# Mutating a nanobody against glycine cleavage system H protein

Target, glycine cleavage system H protein: MLKFTAEHEWLKFEGDIATVGITSHAAEQLGDLVFVELPEVGATFAKDGDAATVESVKAASDVYCPLDGEVVEINQAIVDDPSLVNSDPQGAGWFFKLKLSNAADAETLLDEAAYKELIA

Starting nanobody: EVQLVESGGGLVQPGGSLRLSCAASGFTFSDYKMSWVRQAPGKGLEWIGVILKSGSAYYNPSLKSLVTISRDNSKNTLYLQMNSLRAEDTATYYCARIPRSEDGGFQVLEKIWGQGTTVTVSS

Backbone model:
Amino acid sequence: MLKFTAEHEWLKFEGDIATVGITSHAAEQLGDLVFVELPEVGATFAKDGDAATVESVKAASDVYCPLDGEVVEINQAIVDDPSLVNSDPQGAGWFFKLKLSNAADAETLLDEAAYKELIA
Amino acid sequence: EVQLVESGGGLVQPGGSLRLSCAASGFTFSDYKMSWVRQAPGKGLEWIGVILKSGSAYYNPSLKSLVTISRDNSKNTLYLQMNSLRAEDTATYYCARIPRSEDGGFQVLEKIWGQGTTVTVSS
């Protein structure tokens, strides 16, 4: 199940675990990334907590945690090579996996059609 | 008004070392991540690294053995230590302030830059 936020995050759900990343739209707005800061495994966040930061040479953005949860895995590959976020944002460019505090929170998120309309 | 002023550039021989400074004013320095970027003559911008509010620094992998970024929040100053300098390190070096989102979340914000200081590595 794939969901989106108005903050240009995508979430792919497998039970109560969500894989989180940023969309191709967000990556295009930033340009080629040079730095990604990820949270620590075991960190807990409320929705909208500052989870990650991305930088290009000329710009930066924060990335919020999209739902309440605990970080259970991070993608070290994008820390080592931030360009993966630009080239494969919904595949190799994933950021972290979140164990949801409440799996029903996924129902508050945008589906793909709604997200595509938001960014049109 | 936000100002960033780099200093410490000049002529240095190959193999030498140099410490650049970036004096910050017009904002609460300790609240911001800071970065160094360089531009060699006729080339594009090259990211050197970033230093977090905590003082932890992260670097361009191709430069990490040559540079150290540090900060002194009591002096509102960012530093770049460069060692074992080579002719290809000749460039204008800029400090930059990494923006913060006002409302949090995704917001593409441009960095604020200094005027730069020039380093020439030549025998």

The site on the target included a hydrophobic patch at V34 and F35, acidic E37 and E55, a loop from S56 to A59, and strand residues between A60 and Y64. E7, H8 and the helical A26, Q29 and L30 completed it.

All structures and binding outcomes here were computed rather than measured. Numbering is sequential along each chain, not by an antibody scheme. Each variant was made from, and compared with, the best design so far.

## G104E and F106I

This CDR3 pair was predicted to diminish binding greatly. The nanobody's G104 backbone had hydrogen-bonded to target Y64, while its F106 lay against target E7, H8, A26, L30 and S61. No reliable pose emerged, so lost flexibility and lost aromatic surface were only possible explanations.

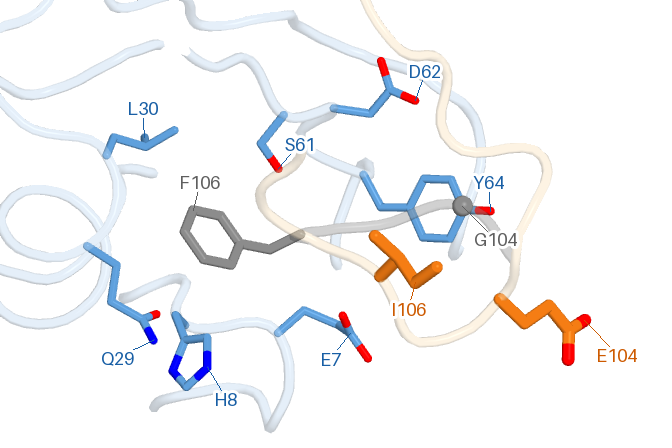
G104E and F106I are overlaid on the earlier pose near target E7, H8 and Y64, with old side chains gray, new ones orange and target residues blue. Only one of the repeated predictions is pictured each time, with dashes for its possible hydrogen bonds; the text goes by what most predictions agree on, which may be fewer bonds.

## L109Y

L109Y was computed to be highly unfavorable. The CDR3 leucine had shared a backbone hydrogen bond with target A60, and the variant could not be placed confidently. Tyrosine can form the same bond, suggesting that its ring fitted poorly.

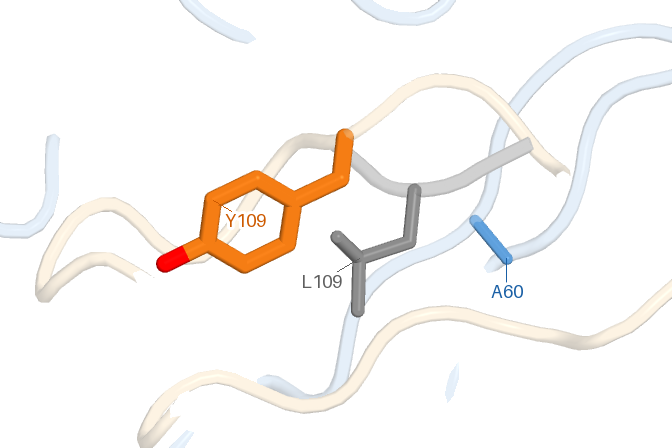
L109Y is shown beside target A60.

## I98T and S101W

Together, these mutations were predicted to destabilize the complex severely. In CDR3, I98 had touched target E55, and S101 had hydrogen-bonded to target D62. Tryptophan may have crowded the strand, but the pose was too uncertain to tell.

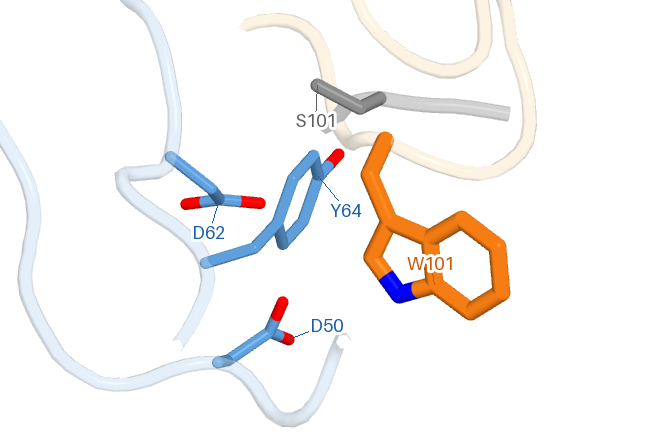
S101W is shown with target D50, D62 and Y64.

## I98V and G105S

This pair brought a predicted gain in binding and was carried forward. Valine kept the contact with target E55, while serine only grazed target E7 and Y64, losing glycine's backbone bond to the latter. Nanobody V37 now met target V57, and nanobody S101 hydrogen-bonded to target Y64. These additions perhaps outweighed the loss of nanobody W47's bond to target E55 and F106's contact with target L30.

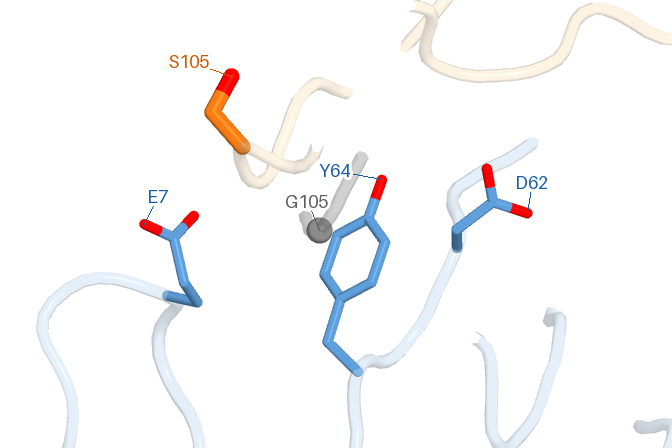
G105S appears with target E7, D62 and Y64.

## K33H and Q107R

A large predicted loss followed these mutations, with no dependable pose. K33 in CDR1 had formed a salt bridge with target E37 and a hydrogen bond with target T53, while the nanobody's Q107 backbone had bonded to target S61. Shorter, mostly neutral histidine probably could not replace lysine, though arginine may also have contributed.

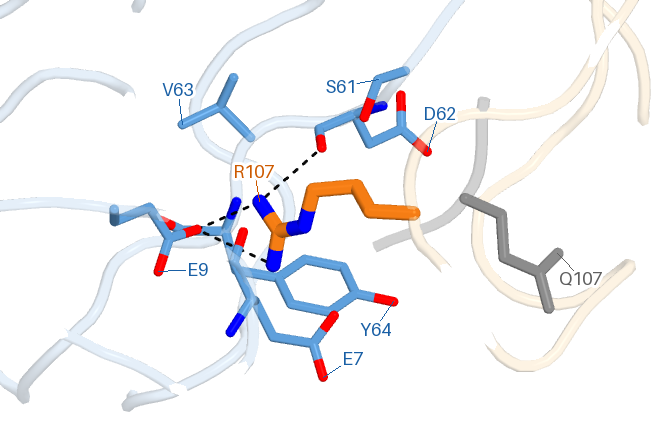
Q107R is shown near target E7, S61 and D62.

## V50T and S105T

These mutations were predicted to stabilize the complex, and both were kept. Threonine resembles valine but carries a hydroxyl, and T50 in CDR2 retained the contact with target F35 while adding packing and a hydrogen bond to target E55. Nanobody L52 also gained contact with target E37. The nanobody's T105 remained peripheral, although neither mutation was tested alone.

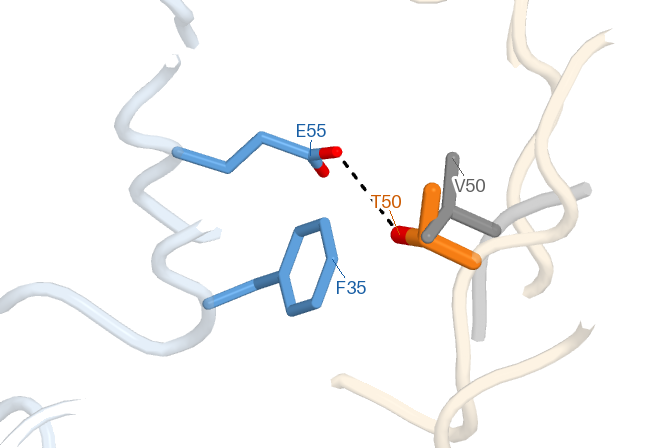
V50T is shown with target F35 and E55.

## T50H and K111L

This variant was computed to be strongly unfavorable. Nanobody K111 had formed a salt bridge with target E55 and hydrogen bonds to the target's S56 and V57 backbone. Leucine retained only a backbone bond to target K58 and contact with target A59. Histidine still bonded to target E55, but nanobody L52 left target F35. Either mutation could have been responsible.

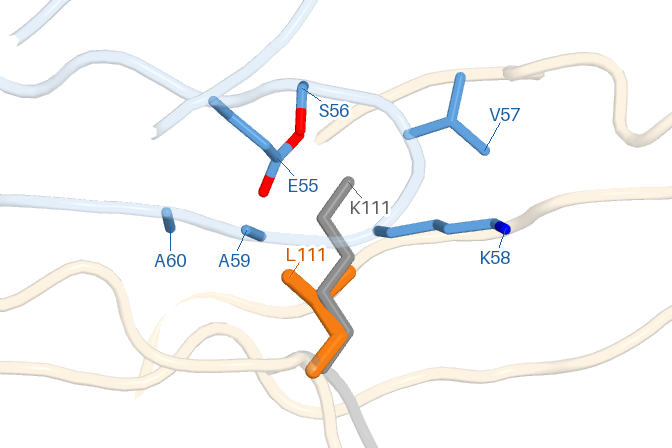
K111L appears alongside target E55 through A60.

## L52H

L52H was predicted to diminish binding. The CDR2 leucine had rested against target F35 and E37, whereas histidine only brushed E37. Nanobody S101 also lost its packing against target D62. A nonpolar side chain apparently suited this patch better than a polar ring.

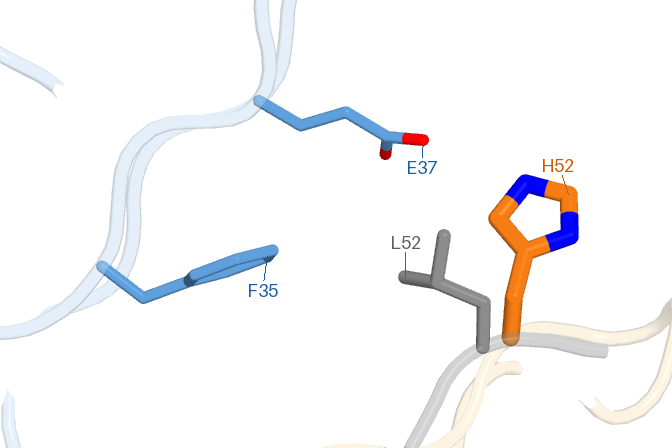
L52H is shown with target F35 and E37.

## T50S and F106L

The predicted loss from these smaller side chains was large. Serine kept the hydrogen bond to target E55 but lost threonine's packing. Leucine touched target E7, without phenylalanine's backbone bond there or its contacts with target H8 and A26. Nanobody Y58 gained a bond to target E55, but K33 in CDR1 lost both its partners. Reduced packing may have loosened the wider interface.

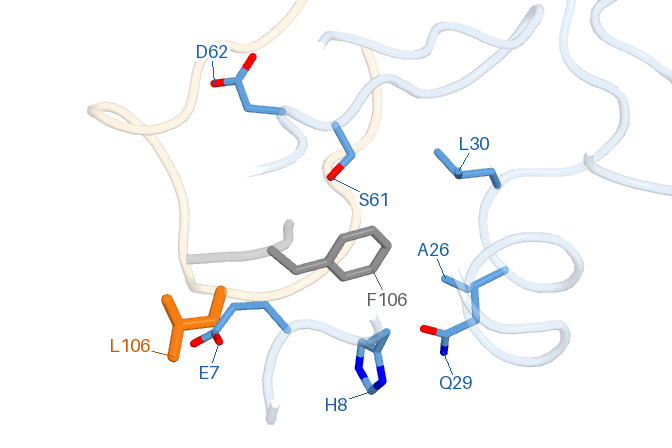
F106L appears near target E7, H8 and A26.

## T105S and Q107S

The two serines were predicted to destabilize the complex markedly. Nanobody residue 105 lost only faint contacts with target E7 and Y64, and residue 107 kept its backbone bond to target S61. The contacts did not explain so large an effect.

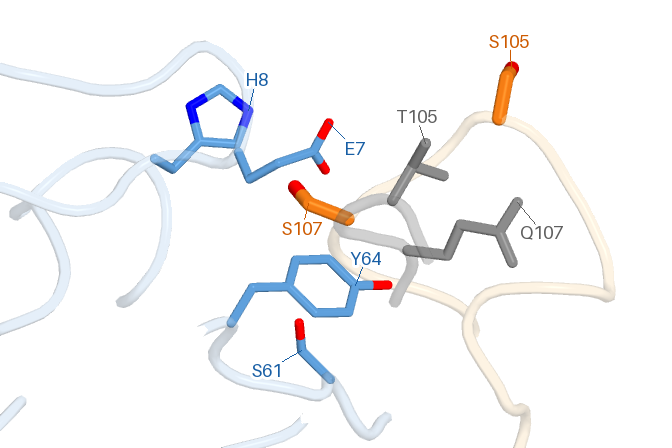
T105S and Q107S are shown with target E7, H8, S61 and Y64.

## G104N and E110S

This CDR3 pair was computed to be unfavorable. Asparagine packed against target D48 and Y64, while serine, like the glutamate before it, skimmed target K58 and A59. Nanobody D103 gained a backbone bond to target Y64, but nanobody S101 lost packing against target D62. Losing glycine's flexibility may have offset the added contacts.

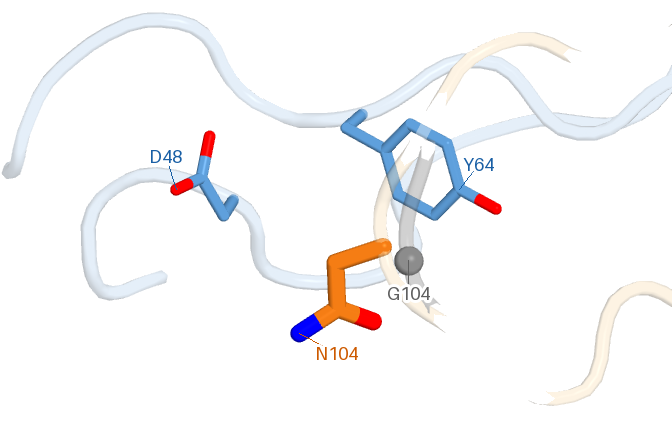
G104N appears beside target D48 and Y64.

## T105P and K111L

These mutations were predicted to diminish binding sharply, and no trustworthy pose was found. Nanobody T105 had made little contact, but proline could have distorted CDR3. Leucine also lacked the charged group that had engaged target E55, S56 and V57. Their effects could not be separated.

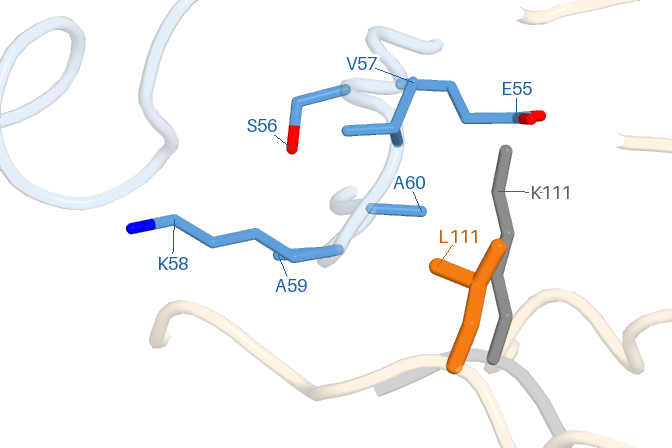
K111L is shown with target E55 through A60.

## D103R

D103R was predicted to boost binding and joined the best design so far. The CDR3 aspartate had made no lasting contact, whereas arginine lay against target Y64. Nanobody S101 traded its packing on target D62 and its earlier bond to target Y64 for backbone-mediated bonds with both. Arginine's reach, or the removal of negative charge near an acidic surface, plausibly helped.

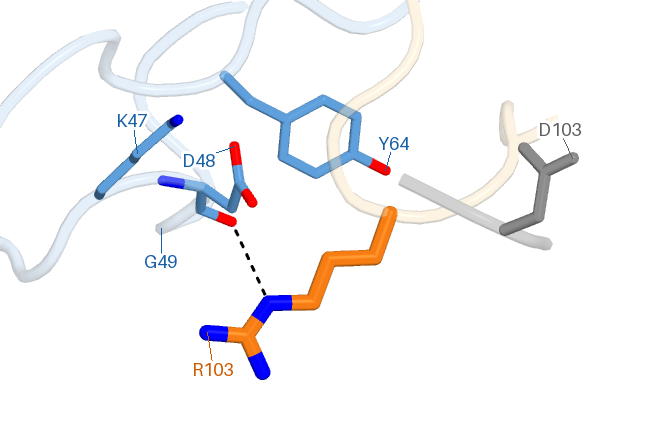
D103R appears with target K47, D48, G49 and Y64.

## T105I and V108L

This pair produced a steep predicted loss. Isoleucine stayed at the margin, while leucine kept valine's contacts with target Q29 and L30 and added target A59. Nanobody S101 lost a hydrogen bond to target D62, hinting that the extra bulk shifted CDR3.

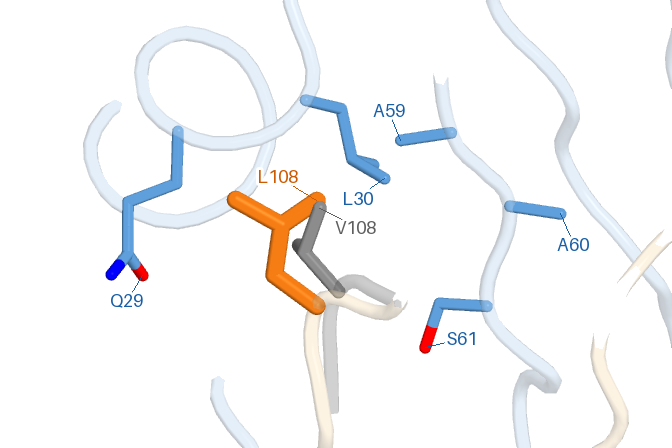
V108L is shown near target Q29, L30 and A59.

## G104Y and L109P

The combination was computed to be very unfavorable. Proline, which has no amide hydrogen, lost the backbone bond to target A60, and tyrosine scarcely reached target A6 and E7. Nanobody L45, T50 and L52 each lost a contact. New hydrogen bonds to target E55 and a salt bridge from nanobody R103 to target D48 apparently could not compensate.

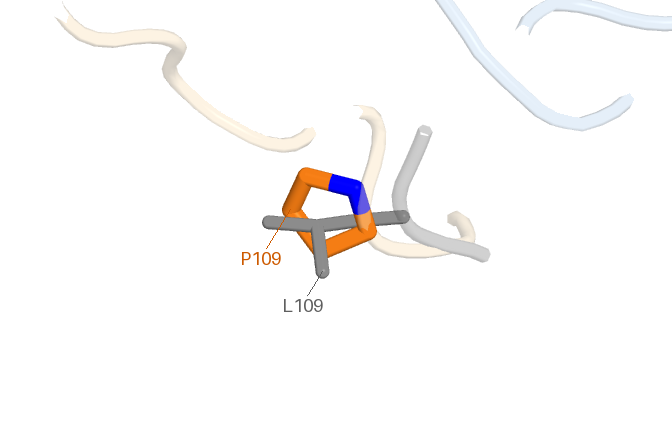
L109P is shown with the old binder overlaid on the new pose and no target residue close enough to draw.

## R103K and K111F

Predicted binding was essentially unchanged, and this pair was not kept. Lysine contacted target D48 and Y64. Phenylalanine gave up the salt bridge and side-chain hydrogen bonds but preserved packing along target V57 to A59 and the backbone bond to target K58. Framework L45 and W113 each lost a contact. Packing at nanobody position 111 may therefore have mattered more than charge, unless R103K masked a loss.

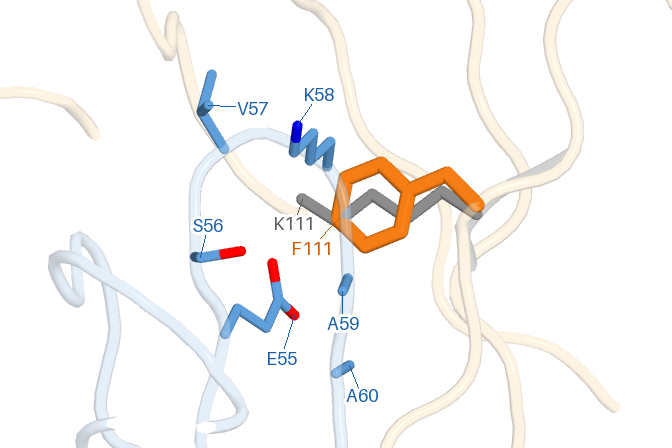
K111F appears alongside target E55 through A60.

## R103Y and V108N

These mutations were predicted to destabilize the complex substantially. Tyrosine lost arginine's contact with target Y64, while asparagine still touched target L30 but replaced packing on target Q29 with a bond to its backbone. Nanobody S101 lost its backbone bond to target Y64, and nanobody F106 exchanged target S61 for Q29. Poorer packing at either mutated position could have contributed.

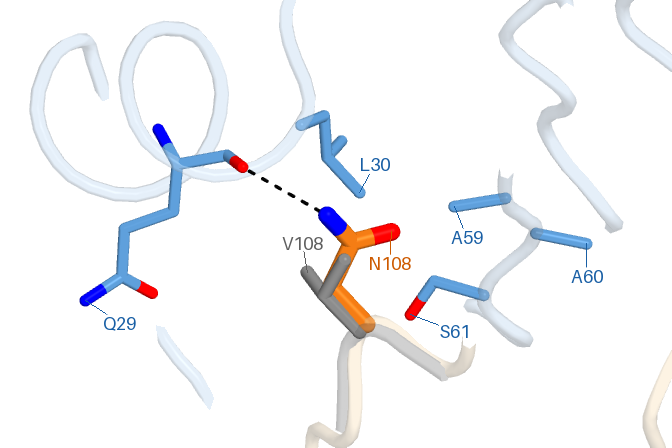
V108N is shown near target Q29 and L30.

## The final design

The best design overall carried V50T, I98V, D103R and G105T, the last by way of serine. Its predicted gain over the starting nanobody was large, and its interface was modelled with confidence.

Final sequence: EVQLVESGGGLVQPGGSLRLSCAASGFTFSDYKMSWVRQAPGKGLEWIGTILKSGSAYYNPSLKSLVTISRDNSKNTLYLQMNSLRAEDTATYYCARVPRSERGTFQVLEKIWGQGTTVTVSS

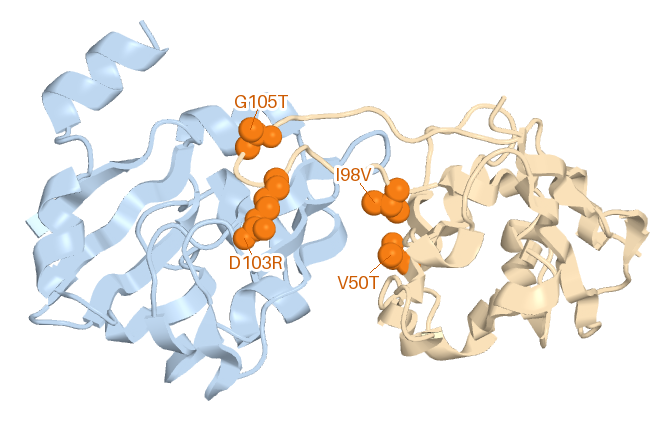
The final complex is shown with the target pale blue, the nanobody pale orange and side chains that differ from the start as orange spheres.

## What the target wanted from a binder

The predictions favored a CDR3 whose backbone bonded to the target's A60 to Y64 segment through S101, Q107 and L109. Around it, they favored aromatic F106 against target E7, H8 and A26, compact V108 against the target helix, and a long, basic residue at 103 beside target Y64. Nanobody position 111 appeared to need a side chain covering target V57 to A59, as lysine and phenylalanine did.

Elsewhere, the preferred nanobody paired K33 with target E37, set T50's hydroxyl against target E55, and surrounded target F35 with W47, T50, L52 and Y58.

The clearest mutations to avoid were L109Y and L52H, each computed to be unfavorable alone. Paired mutations argued more tentatively against new CDR3 prolines, extra bulk at 101 or 108, leucine at 111, and replacing the nanobody's K33, T50, G104, F106 or Q107.